The target is a DUF4442 domain-containing protein from Sphingobacterium: MLTLRPNILKWILRSYPPFLFQRIWIQKILPDYSGADVKIFRSLFNINGNRTIFGGTIFAATDPLHPLLIDQIFKAKGYKKTVVWVKSARIEYKKPGDGNLYISIRISQEDISDALRSIQNEGKIVKIFTIEIYDKHRNLCAVSNNEIYIRNLLHESQQTPSPKEINTSEININSIN

The starting design is a 63-residue minibinder: SEELLRRLLEFFREAGDFIRERAEAVRRGDSDPNHVTIRPDFPGRSMGFFNEWVELLGDLAAS

Co-folded model of the target and the binder:
């Protein structure tokens, strides 16, 4: 299980073909993995008919960021076997991206502490993270809310079905009838 | 080596497919990206695909 240094992770992401092809550039990854700065270059490959950055590119830029950062935080804390996915994402476009776009992700220490407690106590976490996308003039262009699910596969509660779960299923069947 | 070059070229082809899948997922959100729902195995594929890139880079550095 590799813990990547922030500068190495930055260059791996810069060269990562889905980011490279869509002109998504990691500017910075914080030393403690609690944040990242990302730039989306406006280009012929990512603009729509109105010459603004395609919403699919903005979504692609936000999709892996929290999972990758949180995965590195958990690896640094000794959690080796985790499953991470985005259960859902909702993005609201507020202003057309008619120039380069900028993303600044910061995961609060409170959110990190909550996540670590949930993984330790329950073996899983579901949290919603908000990502704001700005232009060069600091106008808010989009807001994404990403619902992240992380599970520690080695946690006791994740490996054995409880008798309560079986009884709940029977109750639900009776309720339907 | 020629095997590593083949793996690199295949990864670039898969990256194109990966981008297309995400663009299609945005389109299927009823023409509104705000409604994109990601299936449970889709994020796992994202992490798996990124980890494959890390592995490929590691093998290139070791050769």

The binder meets the target with two helices and a short strand. Helix 1 covers a nonpolar patch formed by target P17, P18 and F21 and extends toward F59 and D63. Helix 2 lies against target L9, I12, L13, Y16 and L68, while the strand sits beside target F59. Nothing here has been measured: all structures and outcomes come from computational prediction.

## Variant 1: H35V

H35V is predicted to be harmful. H35, on the binder's strand, has no consistent contact with the target, yet with valine there the binder can no longer be placed reliably. The starting contacts do not explain the loss.

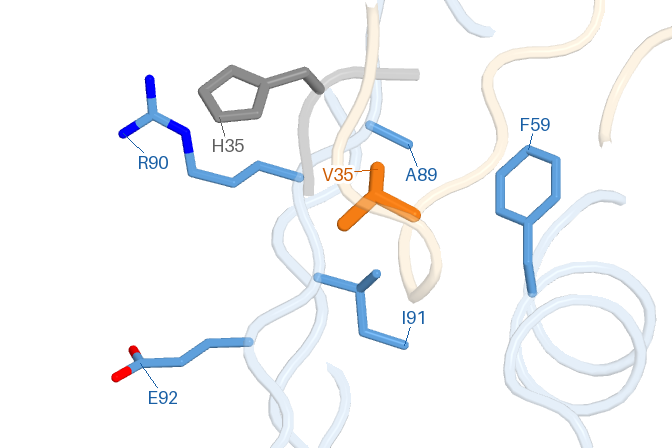
H35V laid onto the earlier pose, with the old side chain in gray, the new one in orange and target F59 and A89 to E92 in blue. Each close-up shows one of several predicted models, with close polar atoms joined by dashes; some don't hold up in repeat predictions, and the text doesn't count them.

## Variant 2: F49I/L57G

The pair F49I/L57G is predicted to be harmful. In helix 2, F49 rests against target Y16 and P18, and L57 against target I12. Isoleucine lacks the flat aromatic face, while glycine removes a side chain and tends to loosen helices. Either could account for the uncertain pose that results.

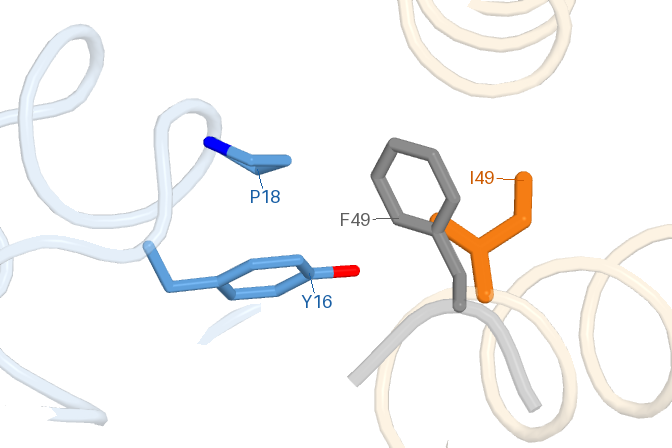
F49I beside target Y16 and P18.

## Variant 3: A23R/V36M

Together, A23R/V36M are predicted to be very harmful. A23 in helix 1 only grazes target F54, as V36 on the strand does target A89. Both replacements are longer and may be hard to accommodate, but the variant has no dependable pose, and neither mutation can be singled out.

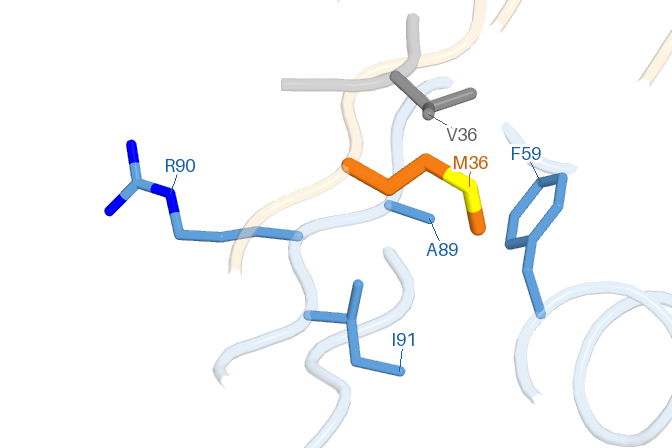
V36M laid onto the earlier pose, near target F59, A89, R90 and I91.

## Variant 4: A15S

A15S is predicted to be very harmful. The alanine's methyl group projects from helix 1 into the space among target P17, P18 and F21. Serine adds just a hydroxyl, yet no convincing complex emerges. A likely reason is the cost of burying a polar group among rings that offer it little hydrogen bonding.

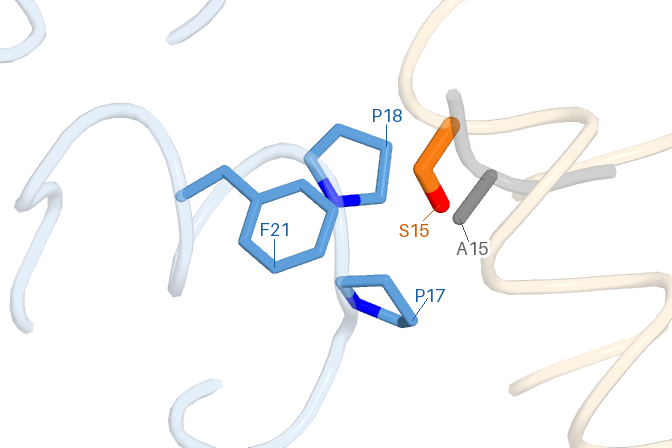
A15S among target P17, P18 and F21.

## Variant 5: F50I

The prediction for F50I is that it is harmful. From helix 2, F50 spans target L9, I12, L13, Y16 and L68. With isoleucine, the binder's placement becomes doubtful. Hydrophobicity alone seems insufficient, as a shorter, branched side chain probably cannot fill the space the ring occupies.

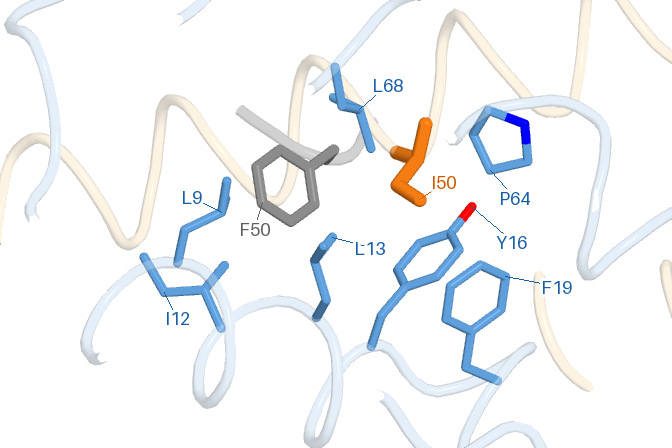
F50I with surrounding target residues, including L9, I12, L13, Y16 and L68.

## Variant 6: A15L/F18G

Combining A15L/F18G is predicted to be very harmful, and leaves the pose unresolved. Leucine may overfill the space that binder A15 occupies against target P17, P18 and F21. Glycine removes the ring of binder F18 from target P18 and may weaken helix 1. The two effects cannot be separated here.

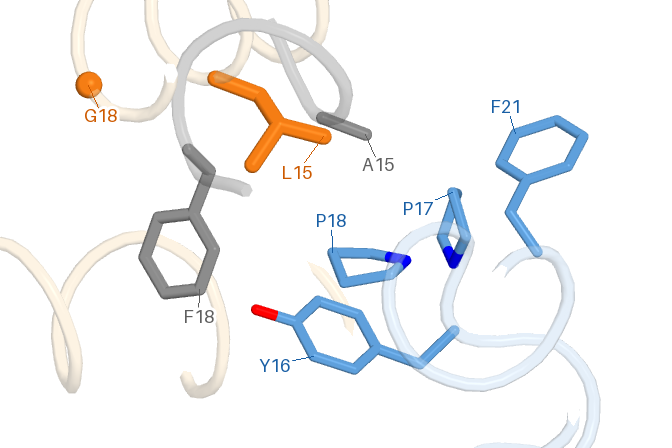
A15L/F18G facing target Y16, P17, P18 and F21.

## Variant 7: F12E

F12E is predicted to be severely harmful. F12 in helix 1 lies against target P17 and F21, whereas the glutamate variant finds no reliable position. Placing a negative charge on this nonpolar surface would mean stripping water from it with little in return.

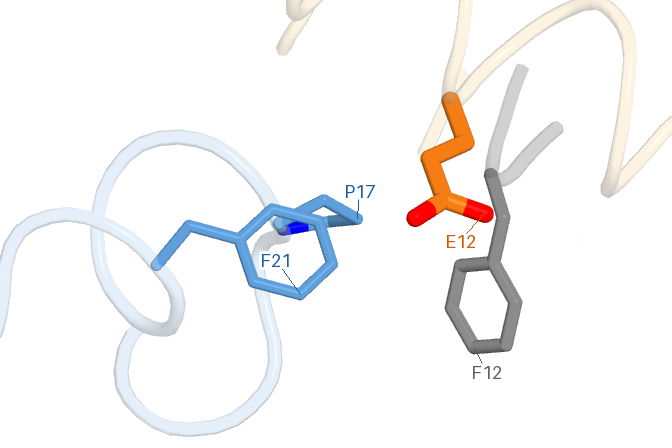
F12E next to target P17 and F21.

## Variant 8: W53S

A strongly harmful effect is predicted for W53S. In helix 2, W53 covers target S15, Y16 and P17 and hydrogen bonds to target S15 and the backbone of I12. Serine can also form hydrogen bonds, but is probably too short to reach these partners or replace the indole's packing. Its complex cannot be modelled with confidence.

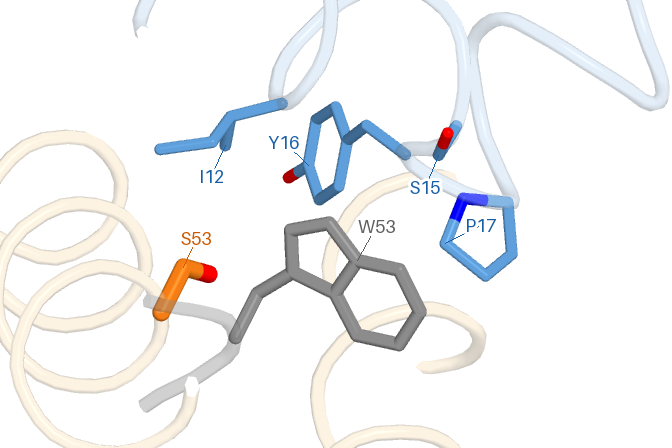
W53S with target I12, S15, Y16 and P17.

## Variant 9: F18L

F18L is predicted to be harmful, so the starting sequence remains the best design so far. Binder F18 leans on target P18, and with leucine the pose is uncertain. Aromatic faces pair well with proline rings, which may be what an aliphatic substitute misses.

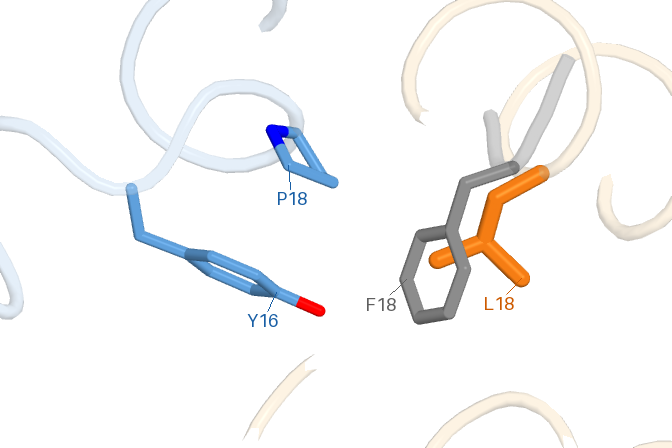
F18L near target Y16 and P18.

## Variant 10: G48R

G48R is predicted to be very helpful and is carried forward. Neither residue holds a steady target contact at this helix 2 position. Elsewhere, binder F11 gains packing against target Y16, and the backbone of binder F50 gains a hydrogen bond to it. The benefit may be indirect: arginine favors a helix far more than glycine does and could steady the neighboring interface residues.

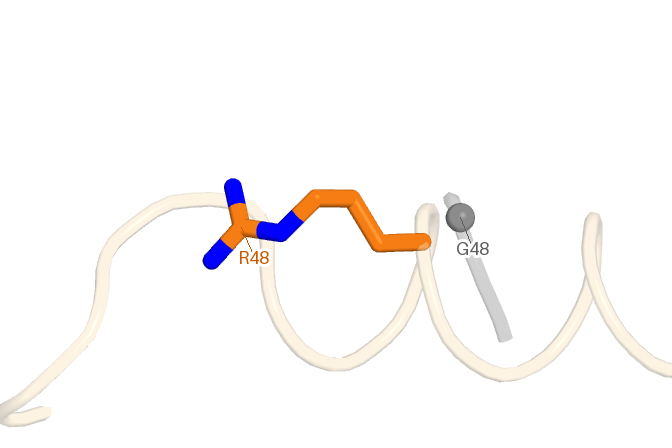
G48R, with no target residue close enough to be drawn.

## Variant 11: F12L/P40L

Added to the G48R design, F12L/P40L is predicted to be harmful. Binder L12 still meets target P17 and F21. In the loop, where P40 made only glancing contact, L40 packs against target F59 and V86 and forms a backbone hydrogen bond with K87. However, binder F11 loses target Y16. The new loop contacts may not offset a smaller side chain at 12 or the loss of proline's rigidity.

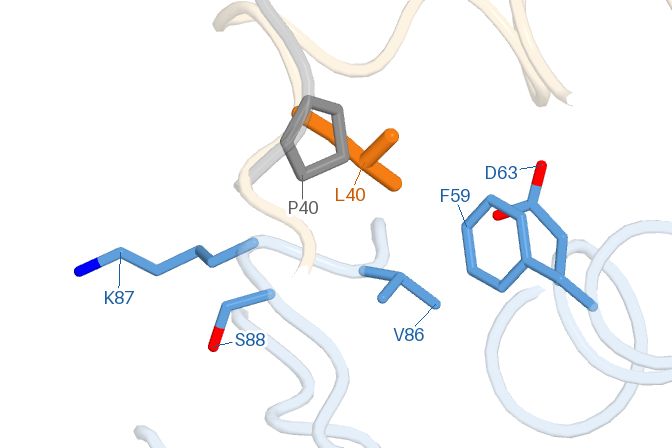
P40L beside target F59, D63, V86, K87 and S88.

## Variant 12: F12Y/F50T

F12Y/F50T is predicted to be very harmful. Binder Y12 keeps target F21 but loses P17. Binder T50 hydrogen bonds to target Y16 and touches Y16 and P64, giving up L9, I12, L13 and L68. Binder F11 and F18 also lose their packing. Although contacts appear elsewhere, with target P64, V86 and A89, they seem poor compensation for the hydrophobic contacts lost by both helices.

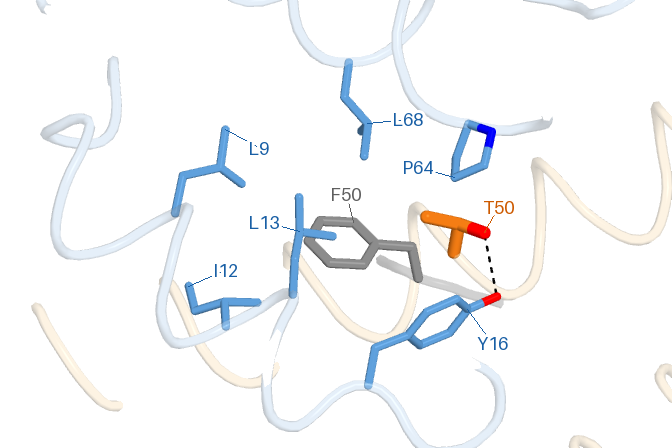
F50T with target L9, I12, L13, Y16, P64 and L68.

## Variant 13: G44Y

The single mutation G44Y is predicted to be very harmful. G44, at the start of helix 2, just brushes target W85. The tyrosine variant yields no trustworthy pose, suggesting that there is little room for a ring or that the backbone needs glycine's flexibility.

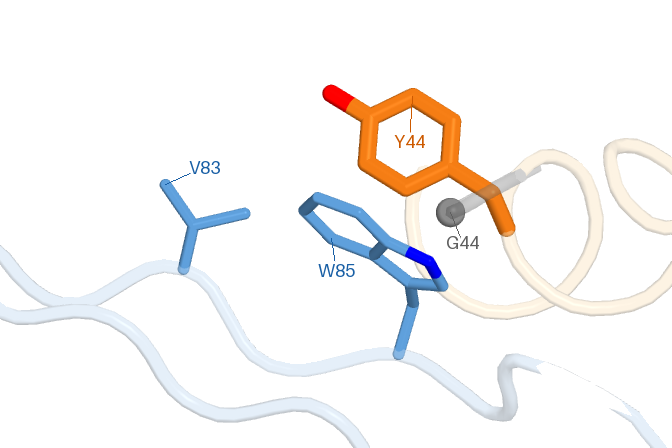
G44Y near target V83 and W85.

## Variant 14: F42D

F42D is predicted to be helpful and joins G48R in the best design so far. The loop residue F42 had no regular partner on the target, while D42 sits against target K164, where opposite charges plausibly help. Binder R48 now touches target N167 and hydrogen bonds to T168, and binder V36 gains packing with target I91. A hydrogen bond from binder H35 to target E92 is lost.

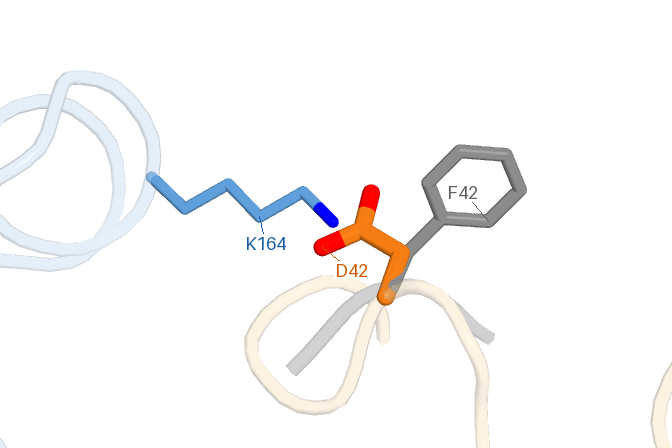
F42D beside target K164.

## Variant 15: V36W

A harmful effect is predicted for V36W. On the strand, V36 forms a backbone hydrogen bond with target I91 and nestles against I91 and Y93. Tryptophan merely skims target A89 and R90, and the pose shifts, with binder H35, D42 and R48 losing their packing on target E92, K164 and N167, respectively. Compact, branched valine appears better suited to this strand pairing.

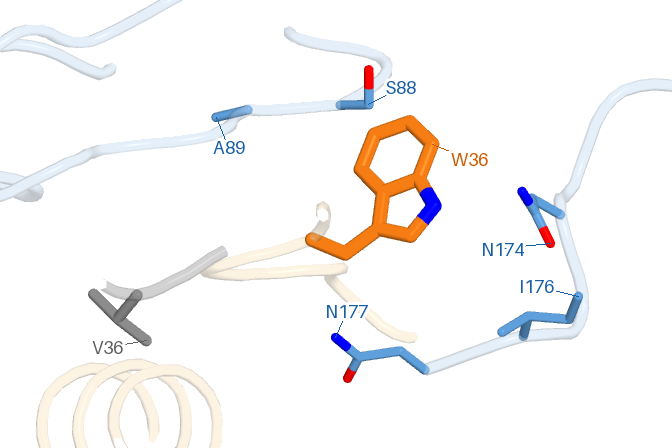
V36W with the old binder laid onto the new pose, near target S88, A89, N174, I176 and N177.

## Variant 16: I19V/R39K

I19V/R39K is predicted to be harmless, but brings no clear gain and is not kept. In helix 1, V19 retains target P18 and Q22 while losing F21. Loop residue 39 remains at the fringe of target K87 and S88, and binder M47 picks up target P64 and T168. Both mutations preserve side chain character, which may explain the tolerance.

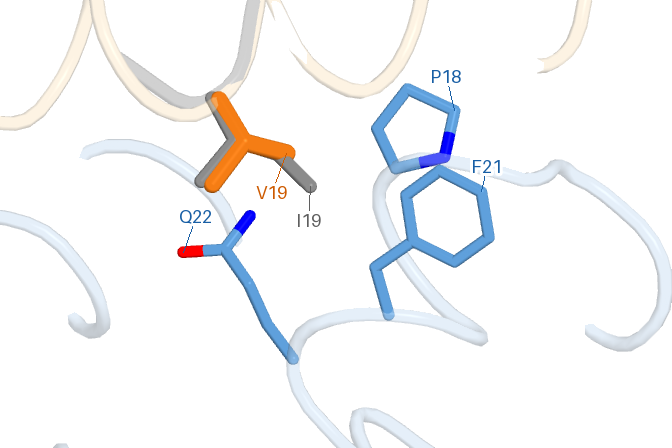
I19V facing target P18, F21 and Q22.

## Variant 17: H35R/M47Q

The pair H35R/M47Q is predicted to be roughly neutral, leaving the best design so far unchanged. Binder H35 lay against target R90 and E92; arginine forms a salt bridge with E92 but also approaches the positive R90. In helix 2, Q47 trades methionine's contacts with target P67 and L68 for T168. Binder N51 gains a hydrogen bond to the T168 backbone, while the strand loses packing against target I91. Gains and losses may cancel.

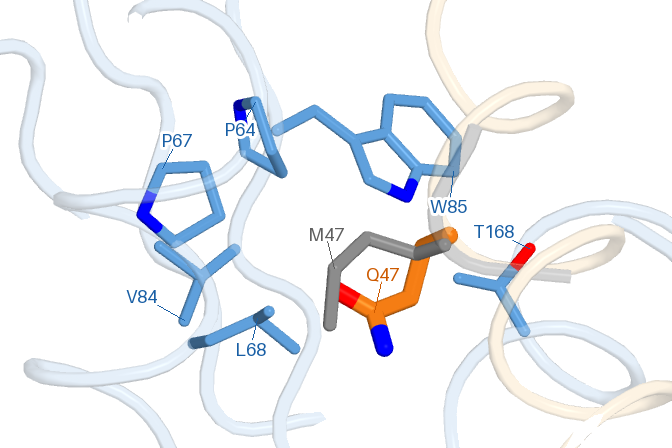
M47Q with target P64, P67, L68, V84, W85 and T168.

## Variant 18: R22M/D30R

R22M/D30R is predicted to be helpful, and both mutations are kept. In helix 1, R22 touched target F59 and formed a salt bridge with D63; methionine gives up the bridge and lies across F59, A60 and D63. In the loop, D30 had no steady contact, and R30 lightly brushes target R51 and Y93. Binder N34 gains a hydrogen bond to the target Y93 backbone, though some packing is lost at binder V26, H35 and V36. Better nonpolar packing or a repositioned loop could be responsible.

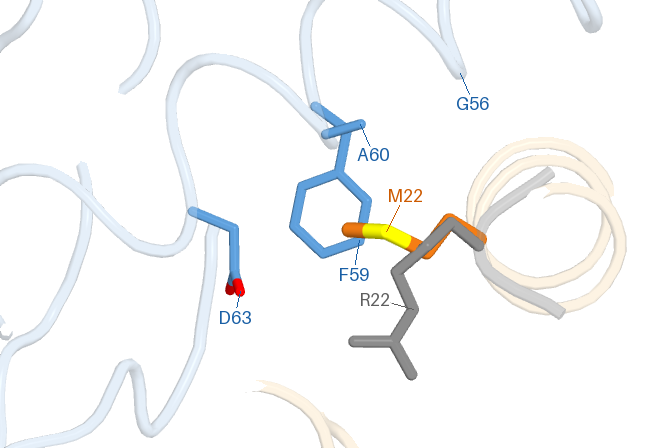
R22M against target G56, F59, A60 and D63.

## What the target wants from a binder

The best design overall carries R22M/D30R/F42D/G48R, has a confidently modelled interface and is predicted to be far better than the start: SEELLRRLLEFFREAGDFIREMAEAVRRGRSDPNHVTIRPDDPGRSMRFFNEWVELLGDLAAS

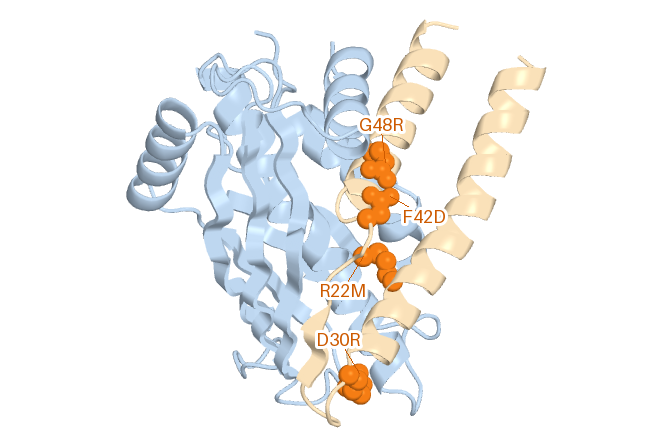
The whole final complex, with the target in pale blue, the binder in pale orange and the side chains that differ from the start as orange spheres.

The predictions favor close nonpolar packing around target Y16, P17, P18 and F21. On the binder, that means phenylalanines at 12 and 18, a small alanine at 15, phenylalanine at 50 to reach target I12, L13 and L68, and tryptophan at 53 for both packing and hydrogen bonds. Binder position 19 appears more forgiving, accepting valine in a paired change.

Around this core, the favored design has a compact valine at 36, in a strand that pairs with the target backbone at A89 and I91. It keeps glycine at 44, places aspartate at 42 near target K164, and uses helix-friendly arginine at 48. Methionine at 22 and arginine at 30 are supported only as a pair.

The predictions argue against polar groups on the proline patch, smaller substitutes for the interface aromatics, and bulky rings at binder positions 36 and 44. They also suggest that new contacts at the edge are unlikely to pay for lost packing in the core.